A proline in a surface loop of ferredoxin, a small electron carrier, lies in the middle of this target site, among cysteines, small hydrophobic side chains and acidic residues. The binder is a nanobody, numbered sequentially along its chain. Both structures and outcomes come from a prediction model, and real binding may differ.

Target sequence: MADKADKVPENVPGPYYVDEECIACGICIETAPENFKMNEDGSKAYVYRQPETDEEIDTCEDALAECPVDAIGNDG

Starting binder: QVQLQESGGGLVQAGGSLRLSCAASGTDISYAVMGWYRQAPGKEREFVATIASDGRTKYADSVKGRFTISRDNAKNTVYLQMNSLKPEDTAVYYCAVYLPYYDYGFHVERYWGQGTQVTVSS

Predicted complex (target, then binder):
Amino acid sequence: MADKADKVPENVPGPYYVDEECIACGICIETAPENFKMNEDGSKAYVYRQPETDEEIDTCEDALAECPVDAIGNDG
Amino acid sequence: QVQLQESGGGLVQAGGSLRLSCAASGTDISYAVMGWYRQAPGKEREFVATIASDGRTKYADSVKGRFTISRDNAKNTVYLQMNSLKPEDTAVYYCAVYLPYYDYGFHVERYWGQGTQVTVSS
Repeated sequence: MADKADKVPENVPGPYYVDEECIACGICIETAPENFKMNEDGSKAYVYRQPETDEEIDTCEDALAECPVDAIGNDG
Repeated sequence: QVQLQESGGGLVQAGGSLRLSCAASGTDISYAVMGWYRQAPGKEREFVATIASDGRTKYADSVKGRFTISRDNAKNTVYLQMNSLKPEDTAVYYCAVYLPYYDYGFHVERYWGQGTQVTVSS
């Protein structure tokens, strides 16, 4: 389960976020490219835009479900 | 050329077990995240399991406790052990690998296998 106390700093404010457990595998970027991208040094993904449509919410929930290290939360 | 070849599918009675294999070529999976997905007739492809390069795993709720993903990096192969199979598990199962590349920034490409049919009869 992701920890909102450990959000990576690049996340924009909102319910979805990436925490420091992220291993930069890029699954979330492939799954929800409108919402996640990699930071400048390639070490962590982050949420650059919160989902605005039901479809985007569904893909963000898919990204959360698929993350093998549980680095994505929706309680931010 | 990255290629994934699934095998081990077939027809099995409810309550039975199958073990799927996914042999990779054209890349070394030791540092990759691998996954299994499935697609039933008339449905969208859905997540089943992922395994990180360090061995951490994640499962869809519908298979948790029944399915186990594992990897054998020496054989460049990922597995899905499926126990306590139900008719609802009937689908084509696809292996996936996630590989980063750098071209106008950071990208990840997901590669799919051809799929293997699993049919669970009641």

Initially, binder V33 and A52 rest against that proline, target P68, while CDR3 lies along target G26, I27, I29 and E30. Each mutant is compared with the parent sequence, the best design so far.

## Mutant 1

Does F to E at position 106 strengthen the binder's hold on the target?

No, predicted binding gets weaker. In CDR3, F106 lies against target I29 and M38, whereas glutamate only grazes I29. Binder Y37 also loses contact with target E66. A charged side chain probably makes a poor cover for this hydrophobic patch.

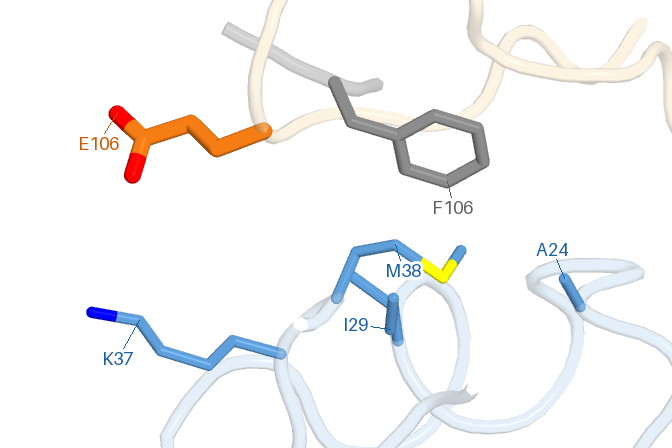
F to E at position 106 near target I29 and M38, with the old side chain gray, the new one orange and target residues blue. Throughout, dashed lines are the polar contacts of just the one model drawn; the description keeps to bonds found in a majority of the models.

## Mutant 2

Is E to D at position 109 predicted to strengthen or weaken binding?

It is predicted to strengthen it, and the edit joins the parent sequence. Neither acid makes a steady target contact from this CDR3 position, so the contacts do not explain the gain.

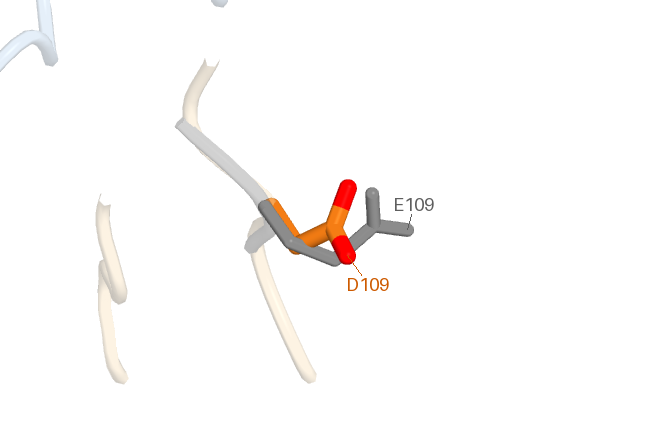
E to D at position 109, with no target residue close enough to draw.

## Mutant 3

Up, down or flat: where does binding go after Y to R at position 98 and R to K at position 110?

Far down, in the prediction. In the parent's CDR3, Y98 touches target I27 and R110 forms a salt bridge with target E30, but the mutant cannot be placed reliably. Losing the aromatic ring may matter, though this pair does not separate the edits.

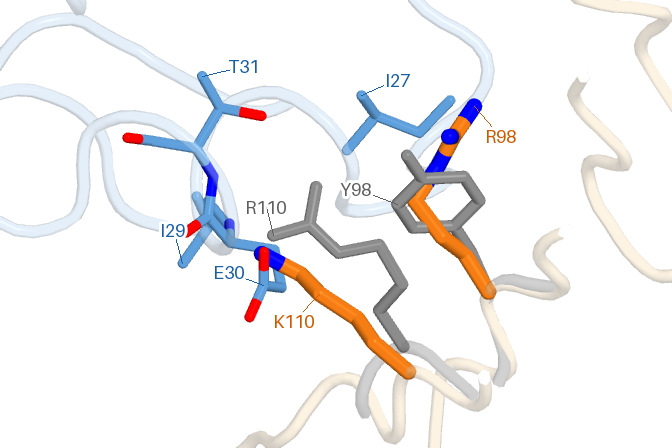
Y to R at position 98 and R to K at position 110, overlaid on the parent's pose near target I27 and E30.

## Mutant 4

Can K to N at position 58 out-bind the parent sequence?

No, it is predicted to fall far short. From CDR2, K58 hydrogen-bonds to the backbone of target L64 and A65 and pairs with target D70. With asparagine, no convincing complex emerges, plausibly because it lacks both lysine's reach and its charge.

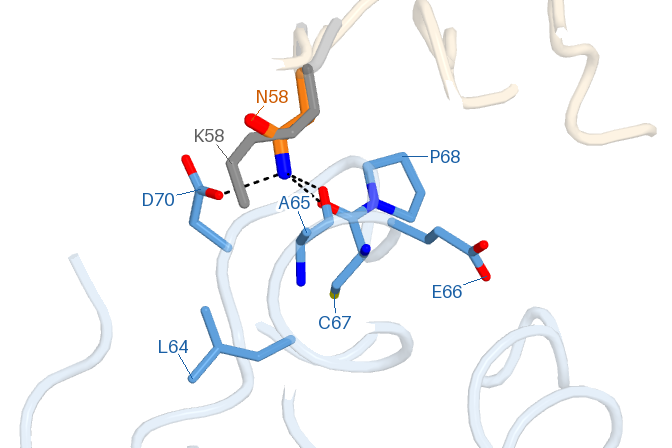
K to N at position 58, beside target L64, A65 and D70.

## Mutant 5

Is T to L at position 50 worth making?

Probably not; binding is predicted to fall. T50 in CDR2 hydrogen-bonds to the backbone of target E66, which a leucine side chain cannot do. Leucine keeps target P68 and reaches I23, but the binder shifts. Despite new contacts from binder F47 and R56, its V33 leaves target I27 and P68, and its Y37 leaves target E66.

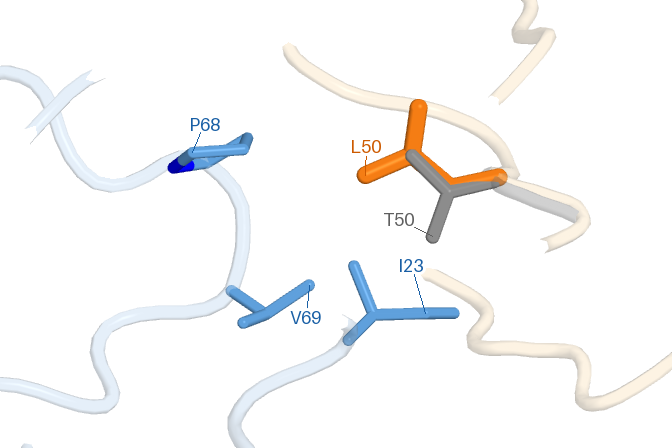
T to L at position 50 near target I23, P68 and V69, with the parent overlaid on the new pose.

## Mutant 6

What is the impact of I to M at position 51 on binding strength?

Computed binding strength decreases. I51 in CDR2 only brushes target P68, methionine makes no lasting contact, and binder Y37 loses target E66. The effect may be indirect, through the way isoleucine supports CDR2.

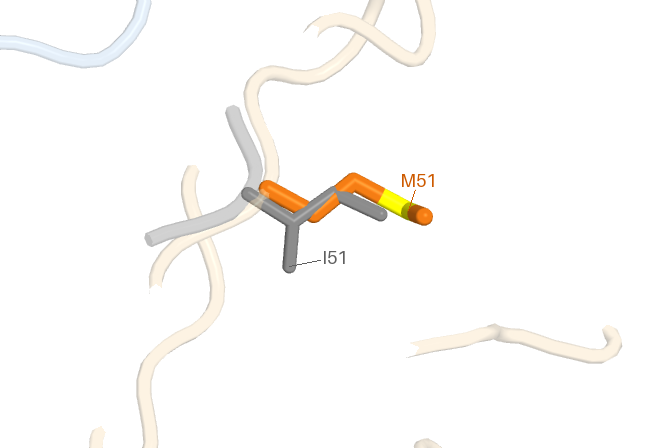
I to M at position 51, with no target residue near enough to show.

## Mutant 7

Does R to K at position 56 tighten the binder's grip?

No, predicted binding gets much weaker. R56 in CDR2 forms a salt bridge with target E21 and leans on V69, while the mutant has no dependable placement. Lysine keeps the charge, so arginine's length or broad guanidinium group probably matters.

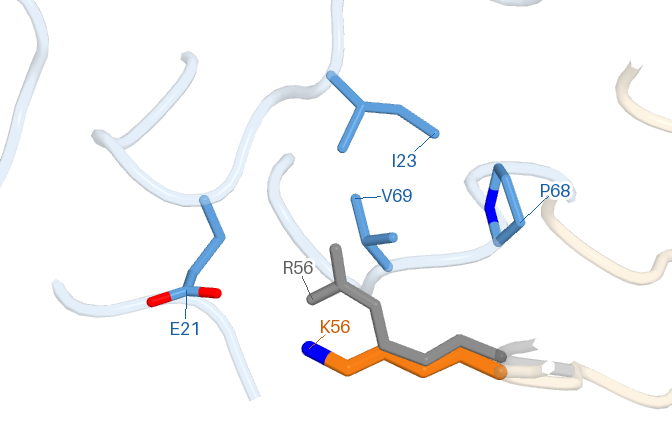
R to K at position 56, near target E21 and V69.

## Mutant 8

Is V to D at position 108 expected to strengthen or weaken binding?

It is expected to weaken it greatly. V108 in CDR3 sits against target G26 and E30, and with aspartate the docking becomes uncertain. Repulsion from E30 is a likely cause.

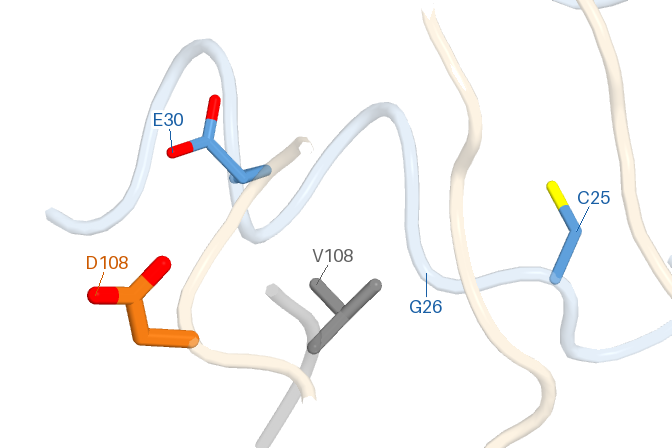
V to D at position 108, overlaid on the parent's pose near target G26 and E30.

## Mutant 9

Is binding up, down or flat after Y to W at position 98?

Up, by prediction, and the edit is carried forward. Tryptophan keeps tyrosine's contact with target I27, and framework residue Y37 gains a hydrogen bond to target E66. The larger ring may cover the isoleucine better and help seat the binder.

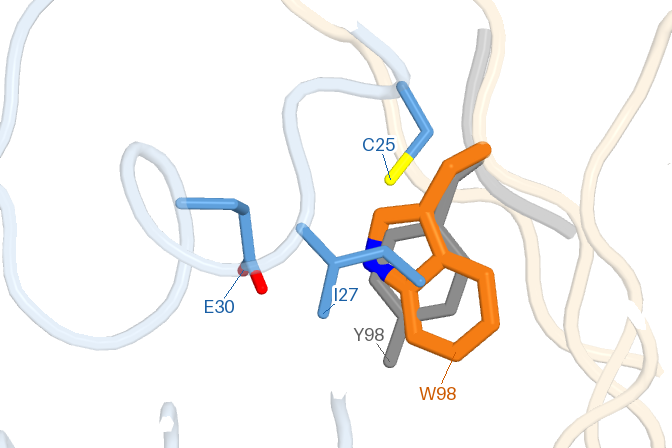
Y to W at position 98, beside target C25, I27 and E30.

## Mutant 10

Can K to W at position 58 beat the parent sequence?

No, modelled binding falls far short. Lysine's bonds to the target backbone and D70 give way to an unresolved interface. A bulky, neutral ring seems unable to stand in for the charged amine.

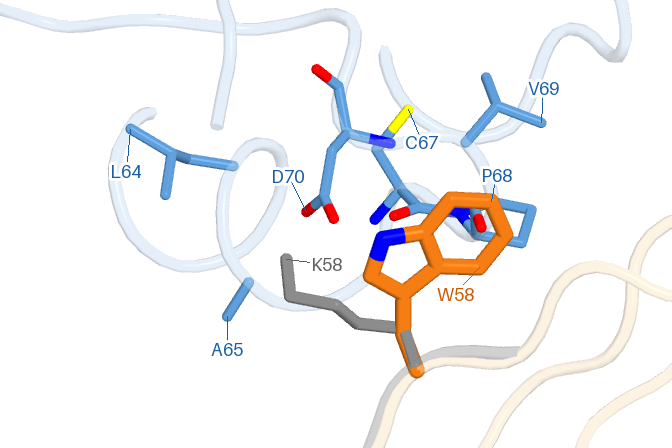
K to W at position 58, overlaid on the parent's pose near target L64, A65 and D70.

## Mutant 11

Is it worth combining K to Y at position 58 with F to Y at position 106?

Probably not; a large drop in binding is predicted. The mutant finds no trustworthy fit. It gives up the salt bridge to target D70 and adds a hydroxyl to the ring that meets target G26, I29 and M38. The earlier single edits suggest that losing K58 could suffice, leaving the effect of Y106 unknown.

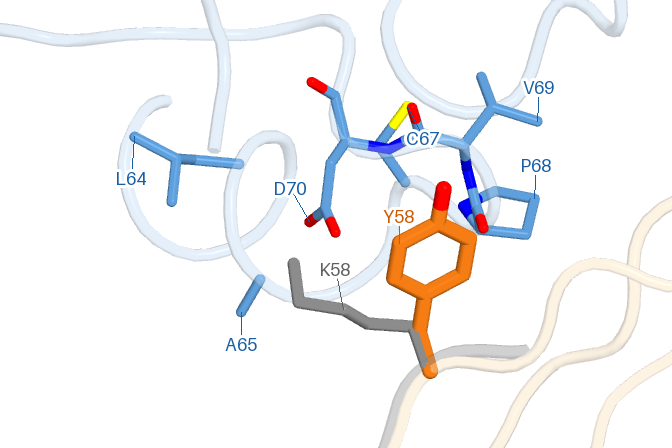
K to Y at position 58, overlaid on the parent's pose near target A65 and D70.

## Mutant 12

How do K to M at position 58 and V to S at position 108 affect binding strength?

Predicted strength decreases sharply, and the binder's position becomes unclear. Methionine has roughly lysine's length but no charge for target D70, while serine offers target G26 and E30 less packing surface than valine. Either edit could contribute.

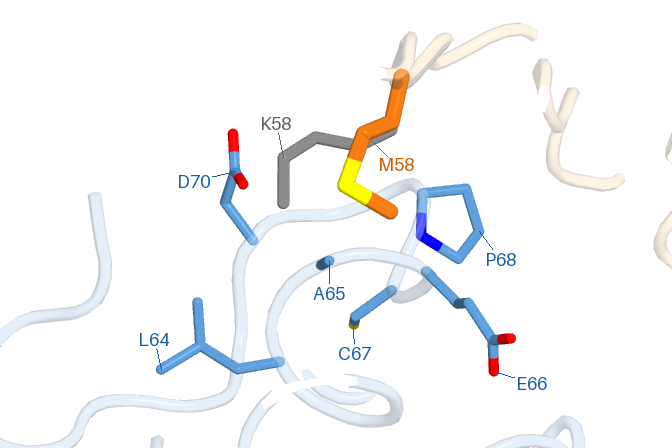
K to M at position 58, overlaid on the parent's pose near target L64, A65 and D70.

## Mutant 13

Do T to S at position 57 and R to K at position 110 strengthen the binder's hold?

Yes, predicted binding strengthens, and both enter the parent sequence. Serine in CDR2 skims target P68 as threonine does, lysine preserves the salt bridge to target E30, and binder W98 now touches E30 too. Neither edit can take sole credit. Since lysine is accepted here, R98 becomes the likelier culprit in mutant 3.

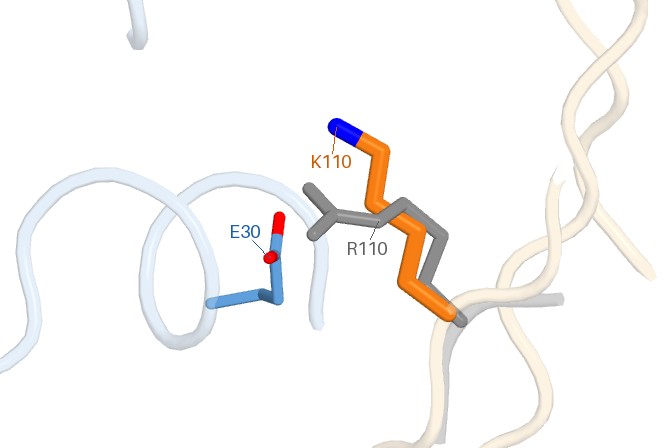
R to K at position 110, beside target E30.

## Mutant 14

Is F to W at position 106 predicted to strengthen or weaken binding?

Neither; predicted binding stays about the same, so F106 remains. Tryptophan keeps target M38 but trades G26 and I29 for D41, G42 and a hydrogen bond to the E40 backbone. Other binder contacts also rearrange, and the gains and losses appear to cancel.

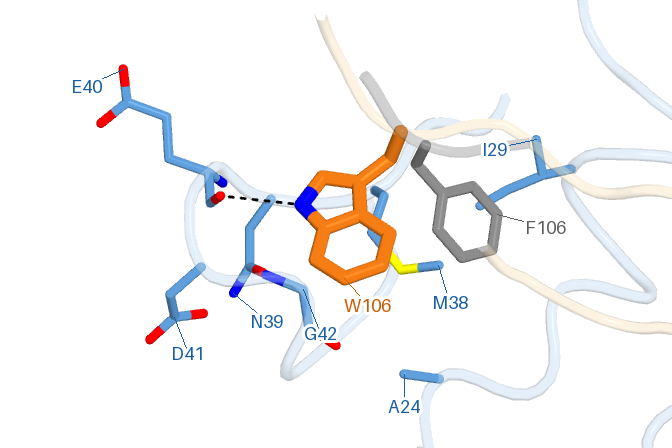
F to W at position 106, near target I29, M38, E40, D41 and G42.

## Mutant 15

Up, down or flat: what follows I to K at position 51?

Computed binding goes down. Both side chains make only glancing contact with target P68, so the interface offers no explanation. As with methionine, a disturbance within the binder is possible.

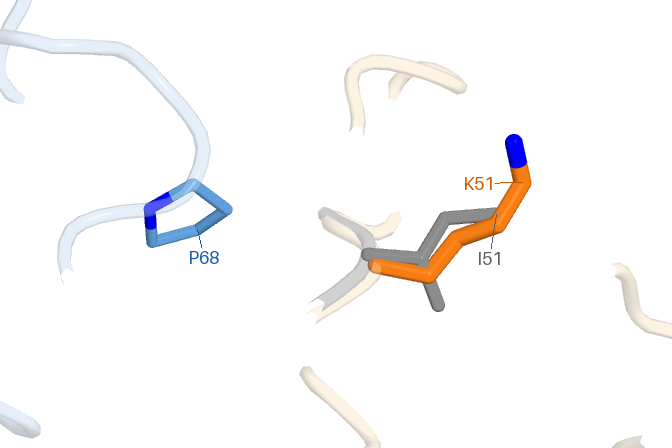
I to K at position 51, near target P68.

## Mutant 16

Can K to D at position 110 out-bind the parent sequence?

No, it is expected to fall short. Aspartate still touches target E30, but the salt bridge becomes a meeting of like charges, and binder W98 loses its E30 contact. This suggests a preference for positive charge, which lysine and arginine both supply.

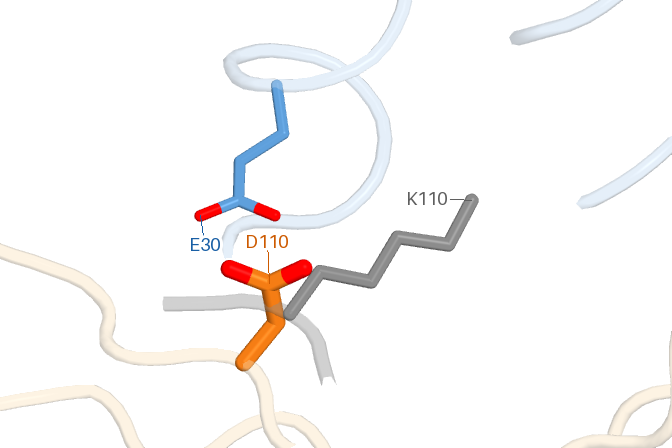
K to D at position 110, beside target E30.

## Mutant 17

Are T to W at position 50 and Y to Q at position 102 worth making together?

Probably not; binding is predicted to fall steeply. In the parent, T50 and CDR3 residue Y102 hydrogen-bond to the backbones of target E66 and G42, respectively. The mutant has no well-defined binding position. Tryptophan may crowd target P68 and glutamine may lose G42, but their effects cannot be separated.

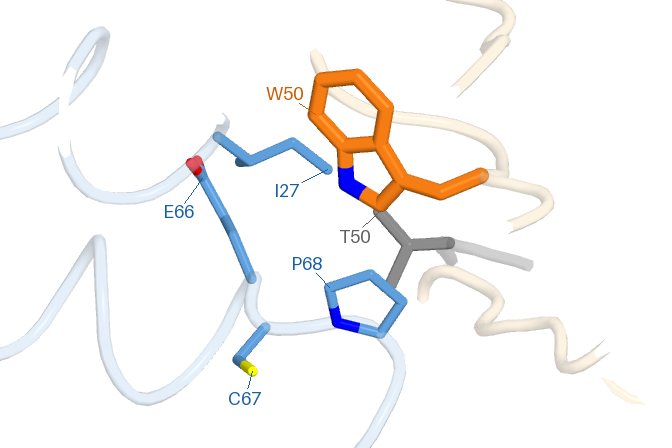
T to W at position 50, near target I27, E66 and P68.

## What the target wants

The best design is mutant 13, predicted to bind far better than the start. It carries T to S at position 57, Y to W at position 98, E to D at position 109 and R to K at position 110.

Its sequence: QVQLQESGGGLVQAGGSLRLSCAASGTDISYAVMGWYRQAPGKEREFVATIASDGRSKYADSVKGRFTISRDNAKNTVYLQMNSLKPEDTAVYYCAVWLPYYDYGFHVDKYWGQGTQVTVSS

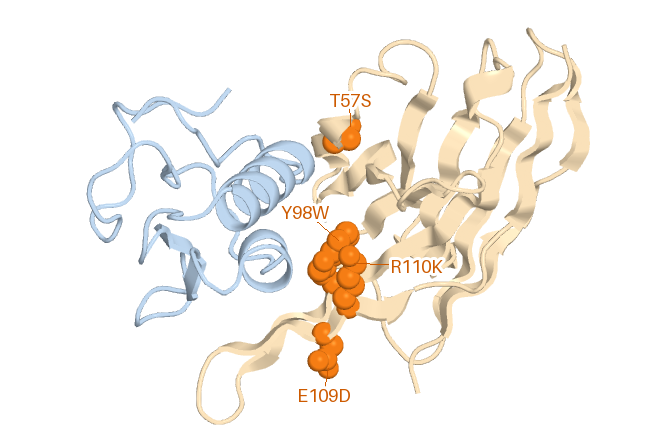
The whole final complex, with the target pale blue, the binder pale orange and side chains that differ from the start as orange spheres.

The predictions favor positive binder side chains facing the target's acids: arginine at 56 for E21, lysine at 58 for D70 and the nearby backbone, and lysine or arginine at 110 for E30. They also favor a small, hydrogen-bonding threonine at 50 beside target E66 and P68, with isoleucine kept at 51.

In CDR3, they favor tryptophan at 98 over target I27, phenylalanine or tryptophan at 106 against target M38, and valine at 108 beside target G26. Aspartate at 109 helps without a steady contact. They disfavor acids at binder positions 106, 108 and 110, bulk at 50, and every tested replacement of R56 or K58.